Mutating a nanobody against a Clostridiales nucleotidyltransferase domain-containing protein

Target, the nucleotidyltransferase domain-containing protein from a Clostridiales bacterium: MMQCSCAKLLLEGGTCMPTVEAIRDAVNSLKSAYALRKVDIFGSYAEGRATPQSDLDLLVEFEKTGVSLIRLNALKYALEDALGLPVDIVHAPLPADSMIRPEKVVRVL

Starting nanobody, numbered sequentially along its chain: DVQLQESGGGLVQAGGSLRLSCAASGSTSSIFTMGWWRQAPGKEREFVARINYRGEIRLADSVKGRFTISIDSAENTLALQMNRLKPEDTAVYYCFAGTGLVYWGQGTQVTVSS

Co-folded model of the target and the binder:
Amino acid sequence: MMQCSCAKLLLEGGTCMPTVEAIRDAVNSLKSAYALRKVDIFGSYAEGRATPQSDLDLLVEFEKTGVSLIRLNALKYALEDALGLPVDIVHAPLPADSMIRPEKVVRVL
Amino acid sequence: DVQLQESGGGLVQAGGSLRLSCAASGSTSSIFTMGWWRQAPGKEREFVARINYRGEIRLADSVKGRFTISIDSAENTLALQMNRLKPEDTAVYYCFAGTGLVYWGQGTQVTVSS
Repeated sequence: MMQCSCAKLLLEGGTCMPTVEAIRDAVNSLKSAYALRKVDIFGSYAEGRATPQSDLDLLVEFEKTGVSLIRLNALKYALEDALGLPVDIVHAPLPADSMIRPEKVVRVL
Repeated sequence: DVQLQESGGGLVQAGGSLRLSCAASGSTSSIFTMGWWRQAPGKEREFVARINYRGEIRLADSVKGRFTISIDSAENTLALQMNRLKPEDTAVYYCFAGTGLVYWGQGTQVTVSS
């Protein structure tokens, strides 16, 4: 039986990793501040194989082009404050020659 | 919902130490991460420290080596041990907790005199 030790570090009886619902809450709470148009989960969280050690992979489309690296990092850290795990943000829409080819996505915004 | 209450702030001379505490109540089993931000007068809010459900700690570069963050899970409290305090550490320190949503405490004042 795998025991999740994360609950003992923060609060006993808690979950080991964020749910899709918690991820959706975080993304939606930041929609206005970061001008988010569309956000999809991909990678292990989308494929149902995430573990407590998994990072969160997001495809993020903004309402405007030319989003600065400073704003991308600010969004990354805001999500990490909300969810407690590292977040990898990939700017969508992906270019046609992208090496990132997710087969499954879960829409959260 | 999560409620957070900070304590332990005060006035201290440069080079001194303070320990801040943050008590969490409410839906605390939903918390994935807790941490601290601070805001000095006339400045934007600044990240200080965070600990997550995996036990991973992140500290701002400006406090690394001087501040330590920890959780007492038996008491549902977050602590920030602040050593070798500098006048530039003067700020209101805010506890936060992340459940997907972010909850904030009311803040506690830390003043470091030179």

All structures and binding outcomes here are predictions, with no experimental measurements behind them.

Candidate 1. The binder takes R to P at position 54 in CDR2 and T to P at position 99 in CDR3. It is predicted to bind far worse than the starting design, which is kept. R54 originally hydrogen-bonds to the backbone of target P52, Q53 and S54, while T99 makes a backbone hydrogen bond with target A82. Proline restricts loops and cannot donate hydrogen bonds, which may explain why no reliable complex emerges.

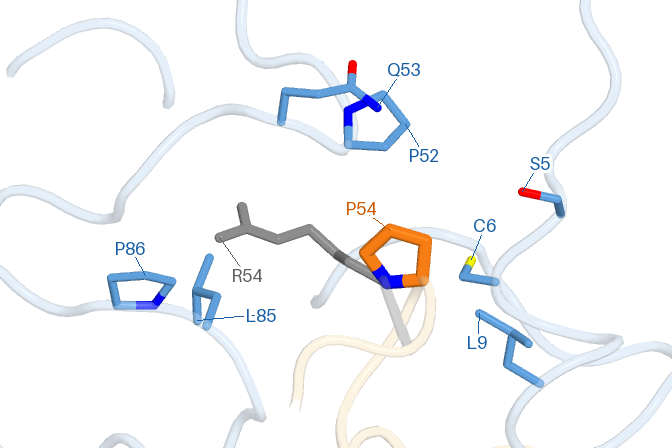
R to P at position 54, overlaid on the earlier pose near target P52 and Q53, with the old side chain gray, the new one orange and target residues blue. Dashes in these pictures mark polar contacts in a single prediction; the text follows the consensus of the predictions, so the two can differ.

Candidate 2. The mutations are I to V at position 31 in CDR1 and Y to H at position 53 in CDR2. The predicted verdict is a loss. Binder V31 trades a glancing contact with target L10 for packing on L9. Binder Y53 rests against target C16, M17, P18, G84 and L85, whereas histidine only hydrogen-bonds to the C16 backbone, probably a poor exchange on this nonpolar patch.

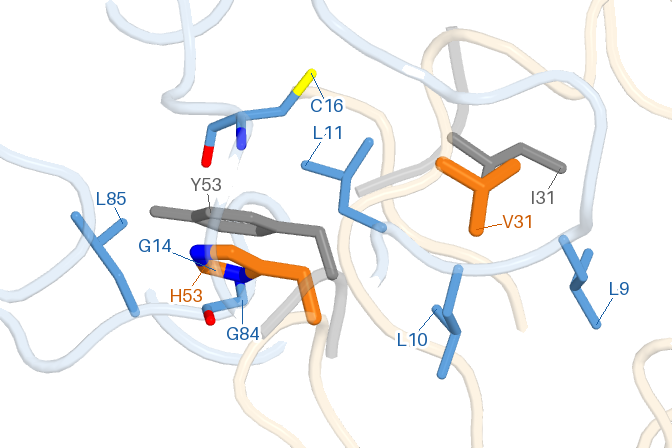
Y to H at position 53 and I to V at position 31, near target L9, L10 and C16.

Candidate 3. The change is T to V at position 28 in CDR1. It is predicted to stabilize binding, and becomes the best design so far. Valine replaces a hydroxyl with a methyl group, but neither residue touches the target consistently, so the contacts leave the gain unexplained.

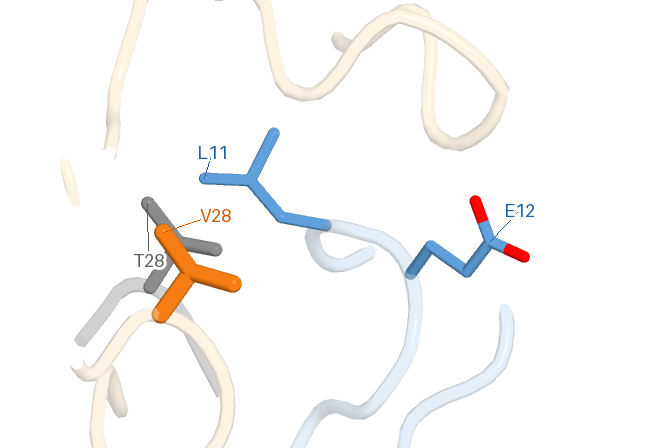
T to V at position 28, with target L11 and E12.

Candidate 4. This binder carries Y to W at position 53 and L to Y at position 101 in CDR3. It is expected to underperform the best design so far by a wide margin. Tryptophan reaches target C6 and P52 but gives up C16, P18 and L85, suggesting that the larger ring sits differently. Binder Y101 loses leucine's packing on target D25 and only grazes S29.

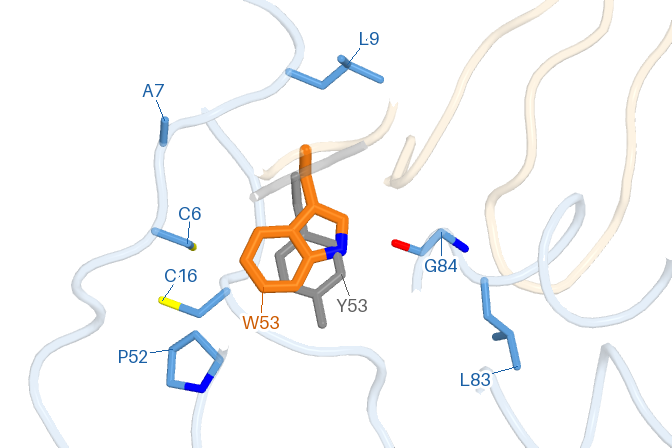
Y to W at position 53, among target C6, C16, P52 and G84.

Candidate 5. With Y to A at position 53 and T to N at position 99, the binder is predicted to bind worse. Binder N99 keeps the backbone bond to target A82, but alanine merely brushes target K8 and C16. The missing aromatic ring is the likelier cause.

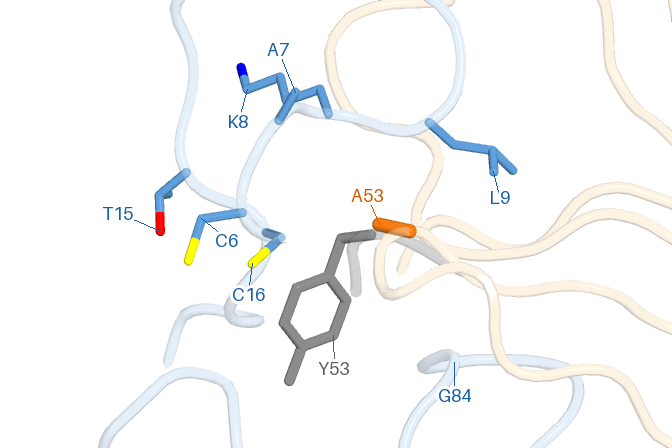
Y to A at position 53, near target K8 and C16.

Candidate 6. The mutations are T to S at position 33 in CDR1 and Y to F at position 53. The predicted verdict is neutral, and neither is kept. Serine exchanges packing on target D81 and G84 for a hydrogen bond to the D81 backbone. Phenylalanine preserves tyrosine's packing, suggesting that the ring matters more than the hydroxyl.

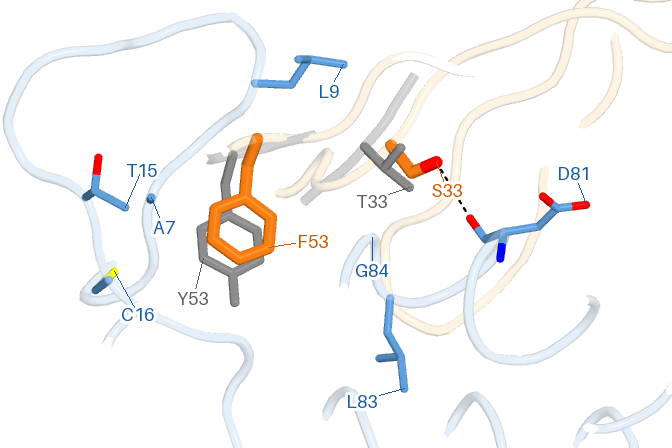
Y to F at position 53 and T to S at position 33, near target C16, D81 and G84.

Candidate 7. The changes are I to T at position 31 and R to N at position 54. Together they are predicted to destabilize binding severely. Beforehand, binder I31 skims target L10, and binder R54 bonds to the backbone of target P52 and leans on Q53. The mutant has no dependable pose, so the responsible change is unclear.

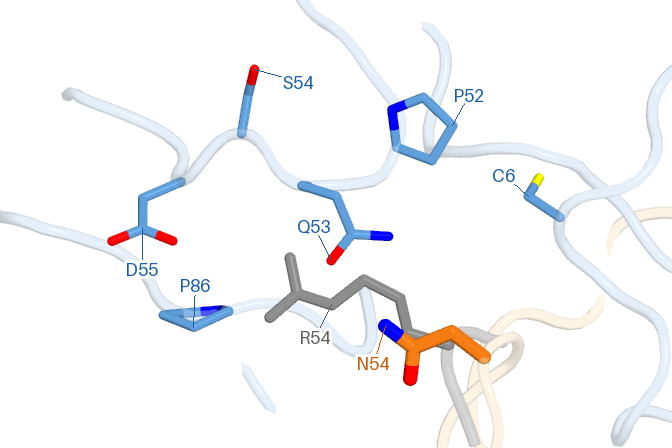
R to N at position 54, overlaid on the earlier pose near target P52 and Q53.

Candidate 8. This binder carries F to Y at position 32 in CDR1 and N to Y at position 52 in CDR2. It is expected to outperform the best design so far, and both mutations go forward. Binder Y32 keeps target P18, A22 and L83, loses M17, and adds a hydrogen bond to the T19 backbone. Where asparagine engaged only target G84, binder Y52 lies against E80, G84, L85 and P86 and hydrogen-bonds to E80. Binder Y53 also gains a backbone bond with target G84. Both new tyrosines combine packing with a polar contact, so either could contribute.

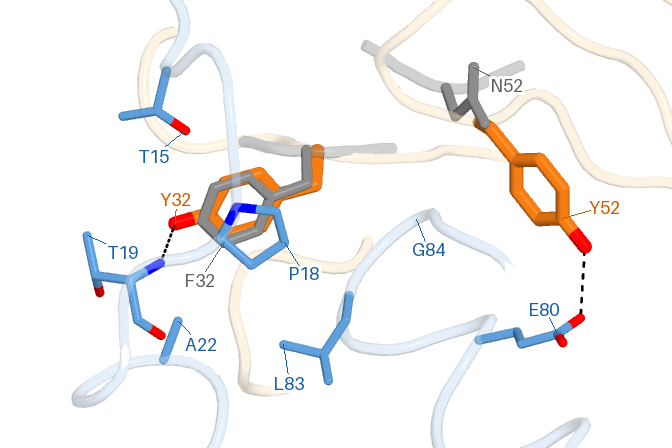
F to Y at position 32 and N to Y at position 52, near target T19, A22, E80 and G84.

Candidate 9. With R to K at position 54 and G to S at position 98 in CDR3, the binder is expected to bind far worse. Binder R54 had bonded to the backbone of target P52 and Q53, and G98 had sat lightly beside target D81 and A82. Lysine preserves the charge and serine adds little bulk, yet the model finds no convincing pose to reveal the cause.

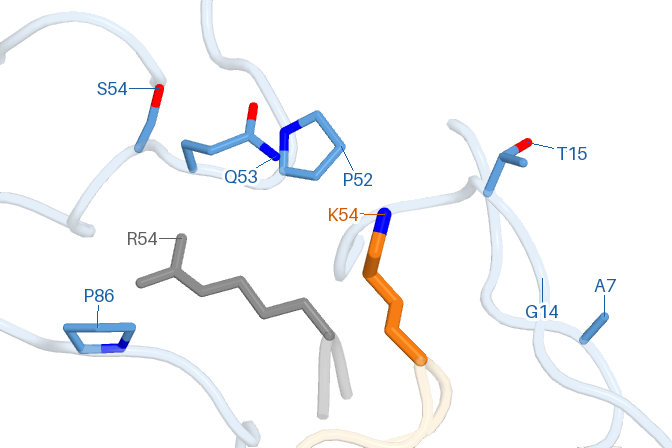
R to K at position 54, near target P52, Q53 and P86.

Candidate 10. The mutations, both in CDR2, are I to F at position 51 and Y to F at position 53. The predicted verdict is neutral, so neither is adopted. Binder F51 loosens the contact with target L9. Binder F53 still covers the nonpolar patch, although both it and R54 lose hydrogen bonds to the backbone of target P52. Those bonds appear dispensable.

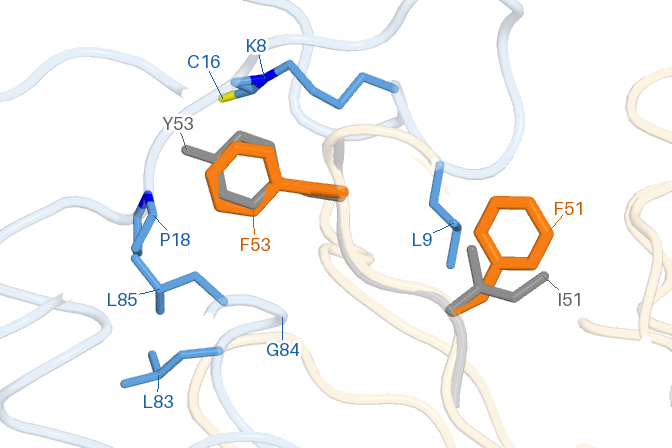
Y to F at position 53 and I to F at position 51, near target L9, C16 and P18.

Candidate 11. The changes are R to L at position 50 in CDR2 and Y to L at position 53. They are predicted to destabilize binding. Binder L50 touches target D81 but cannot keep arginine's salt bridges to E80 and D81, which binder R58 takes over. Binder L53 retains target C16 and M17 but loses P18 and L85. Either the lost charge or the reduced packing could be responsible.

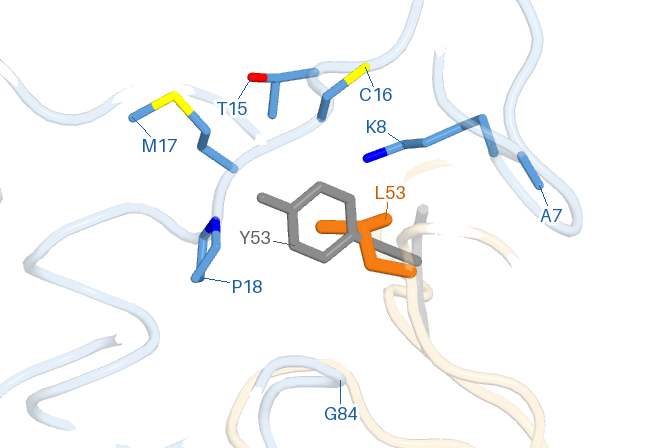
Y to L at position 53, near target C16, M17 and P18.

Candidate 12. This binder carries S to F at position 29 in CDR1 and Y to V at position 53. It is expected to fall far short of the best design so far. Phenylalanine meets target K8, where serine only skirted G13 to T15. Valine packs on just target L9 and C16, and the backbone bond with G84 disappears. It is probably too short to replace the ring.

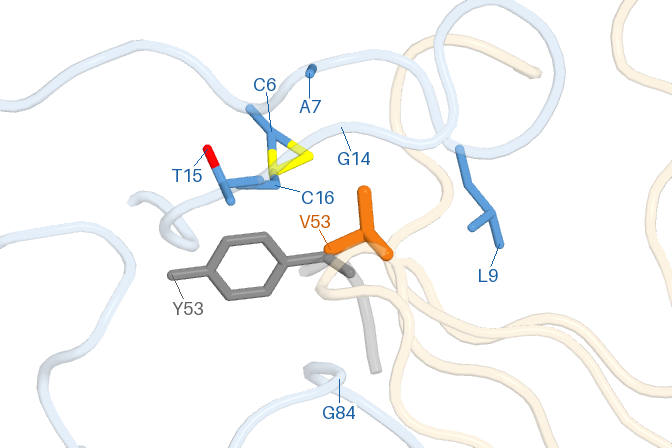
Y to V at position 53, near target L9, C16 and G84.

Candidate 13. With Y to K at position 52 alone, the binder is predicted to bind far worse. Tyrosine's hydrogen bond to target E80 and its packing on G84 to P86 give way to an unresolved pose. Lysine might seem a natural partner for glutamate, but a flexible, charged chain apparently suits the neighbouring nonpolar surface poorly.

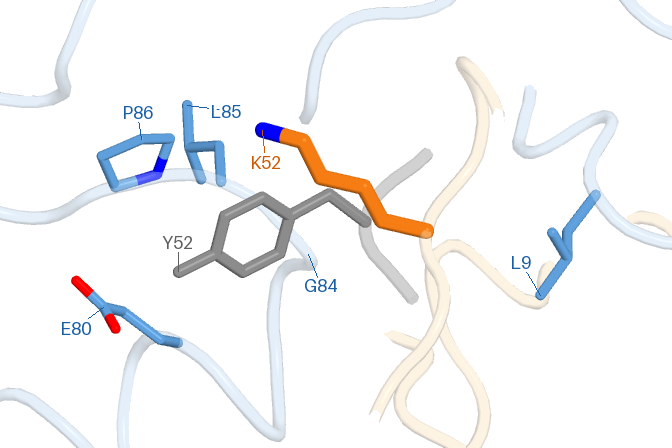
Y to K at position 52, beside target E80, G84, L85 and P86.

Candidate 14. The mutation is T to N at position 33. The predicted verdict is a large loss. Asparagine trades packing on target D81 for hydrogen bonds to the E80 and D81 backbone, while binder Y52 loses its hold on target E80. Since serine was tolerated, the longer side chain may disturb its neighbours: new hydrogen bonds need not repay those they displace.

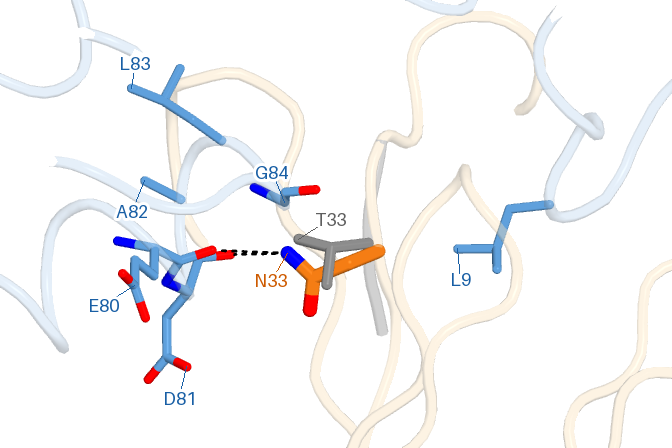
T to N at position 33, beside target E80, D81 and G84.

Candidate 15. The changes, both in CDR2, are R to Q at position 54 and R to F at position 58. They are predicted to stabilize binding, and both are kept. Binder Q54 gives up arginine's bonds to the backbone of target P52 and Q53, leaving only faint contacts. Binder F58 packs on target Y77, whereas arginine was only grazing P86. This aromatic pairing may drive the gain, though neither mutation is tested alone. Arginine at position 54 is evidently replaceable.

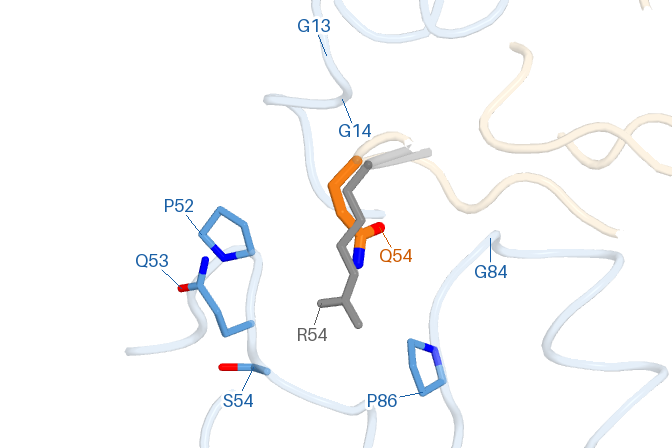
R to Q at position 54, near target G14, P52 and G84.

Candidate 16. This binder carries Y to T at position 52 and G to L at position 100 in CDR3. It is expected to underperform the best design so far badly, and no trustworthy pose emerges. Threonine probably cannot span target E80 to P86 as tyrosine does. Leucine may also crowd the spot where binder G100 makes backbone bonds with target A26 and A82.

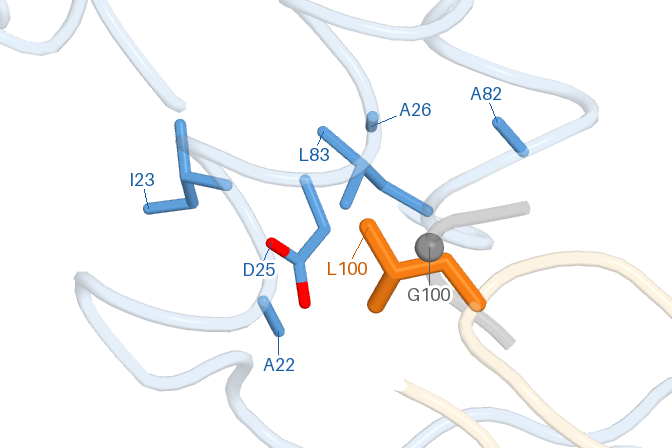
G to L at position 100, beside target A26 and A82.

The best design overall is candidate 15, predicted to bind far better than the start, with a confidently modelled interface. It combines T to V at position 28, F to Y at position 32, N to Y at position 52, R to Q at position 54 and R to F at position 58.

Final sequence: DVQLQESGGGLVQAGGSLRLSCAASGSVSSIYTMGWWRQAPGKEREFVARIYYQGEIFLADSVKGRFTISIDSAENTLALQMNRLKPEDTAVYYCFAGTGLVYWGQGTQVTVSS

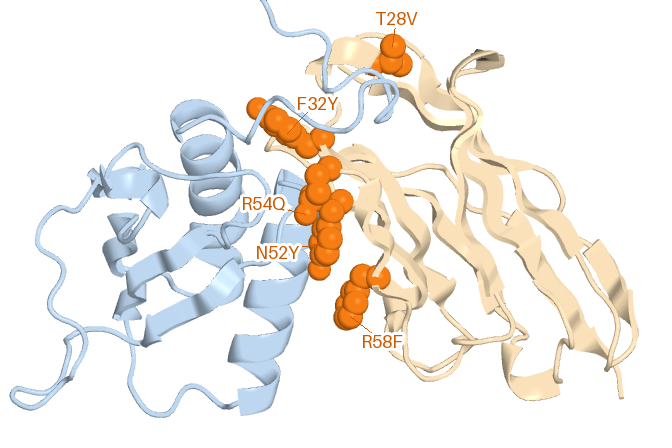
The final complex, with the target pale blue, the binder pale orange and the mutated side chains as orange spheres.

For this target, the predictions favor aromatic side chains around a charged anchor. Binder position 53 suits tyrosine or phenylalanine against target C16, M17, P18 and L85. Tyrosines at binder positions 32 and 52 pack while hydrogen-bonding to target T19 and E80, respectively, and binder F58 meets target Y77. Binder R50 pairs with the acidic target E80 and D81, supported by a hydrogen bond from framework W37. Position 33 is best kept as threonine or serine, and the backbone at 99 and 100 should stay close to target A82.

The clearest things to avoid are lysine at binder position 52 and asparagine at 33. Evidence from paired mutations also argues against tryptophan, histidine or aliphatic residues at 53, losing the charge at 50, proline at 54 or 99, and bulk at 100.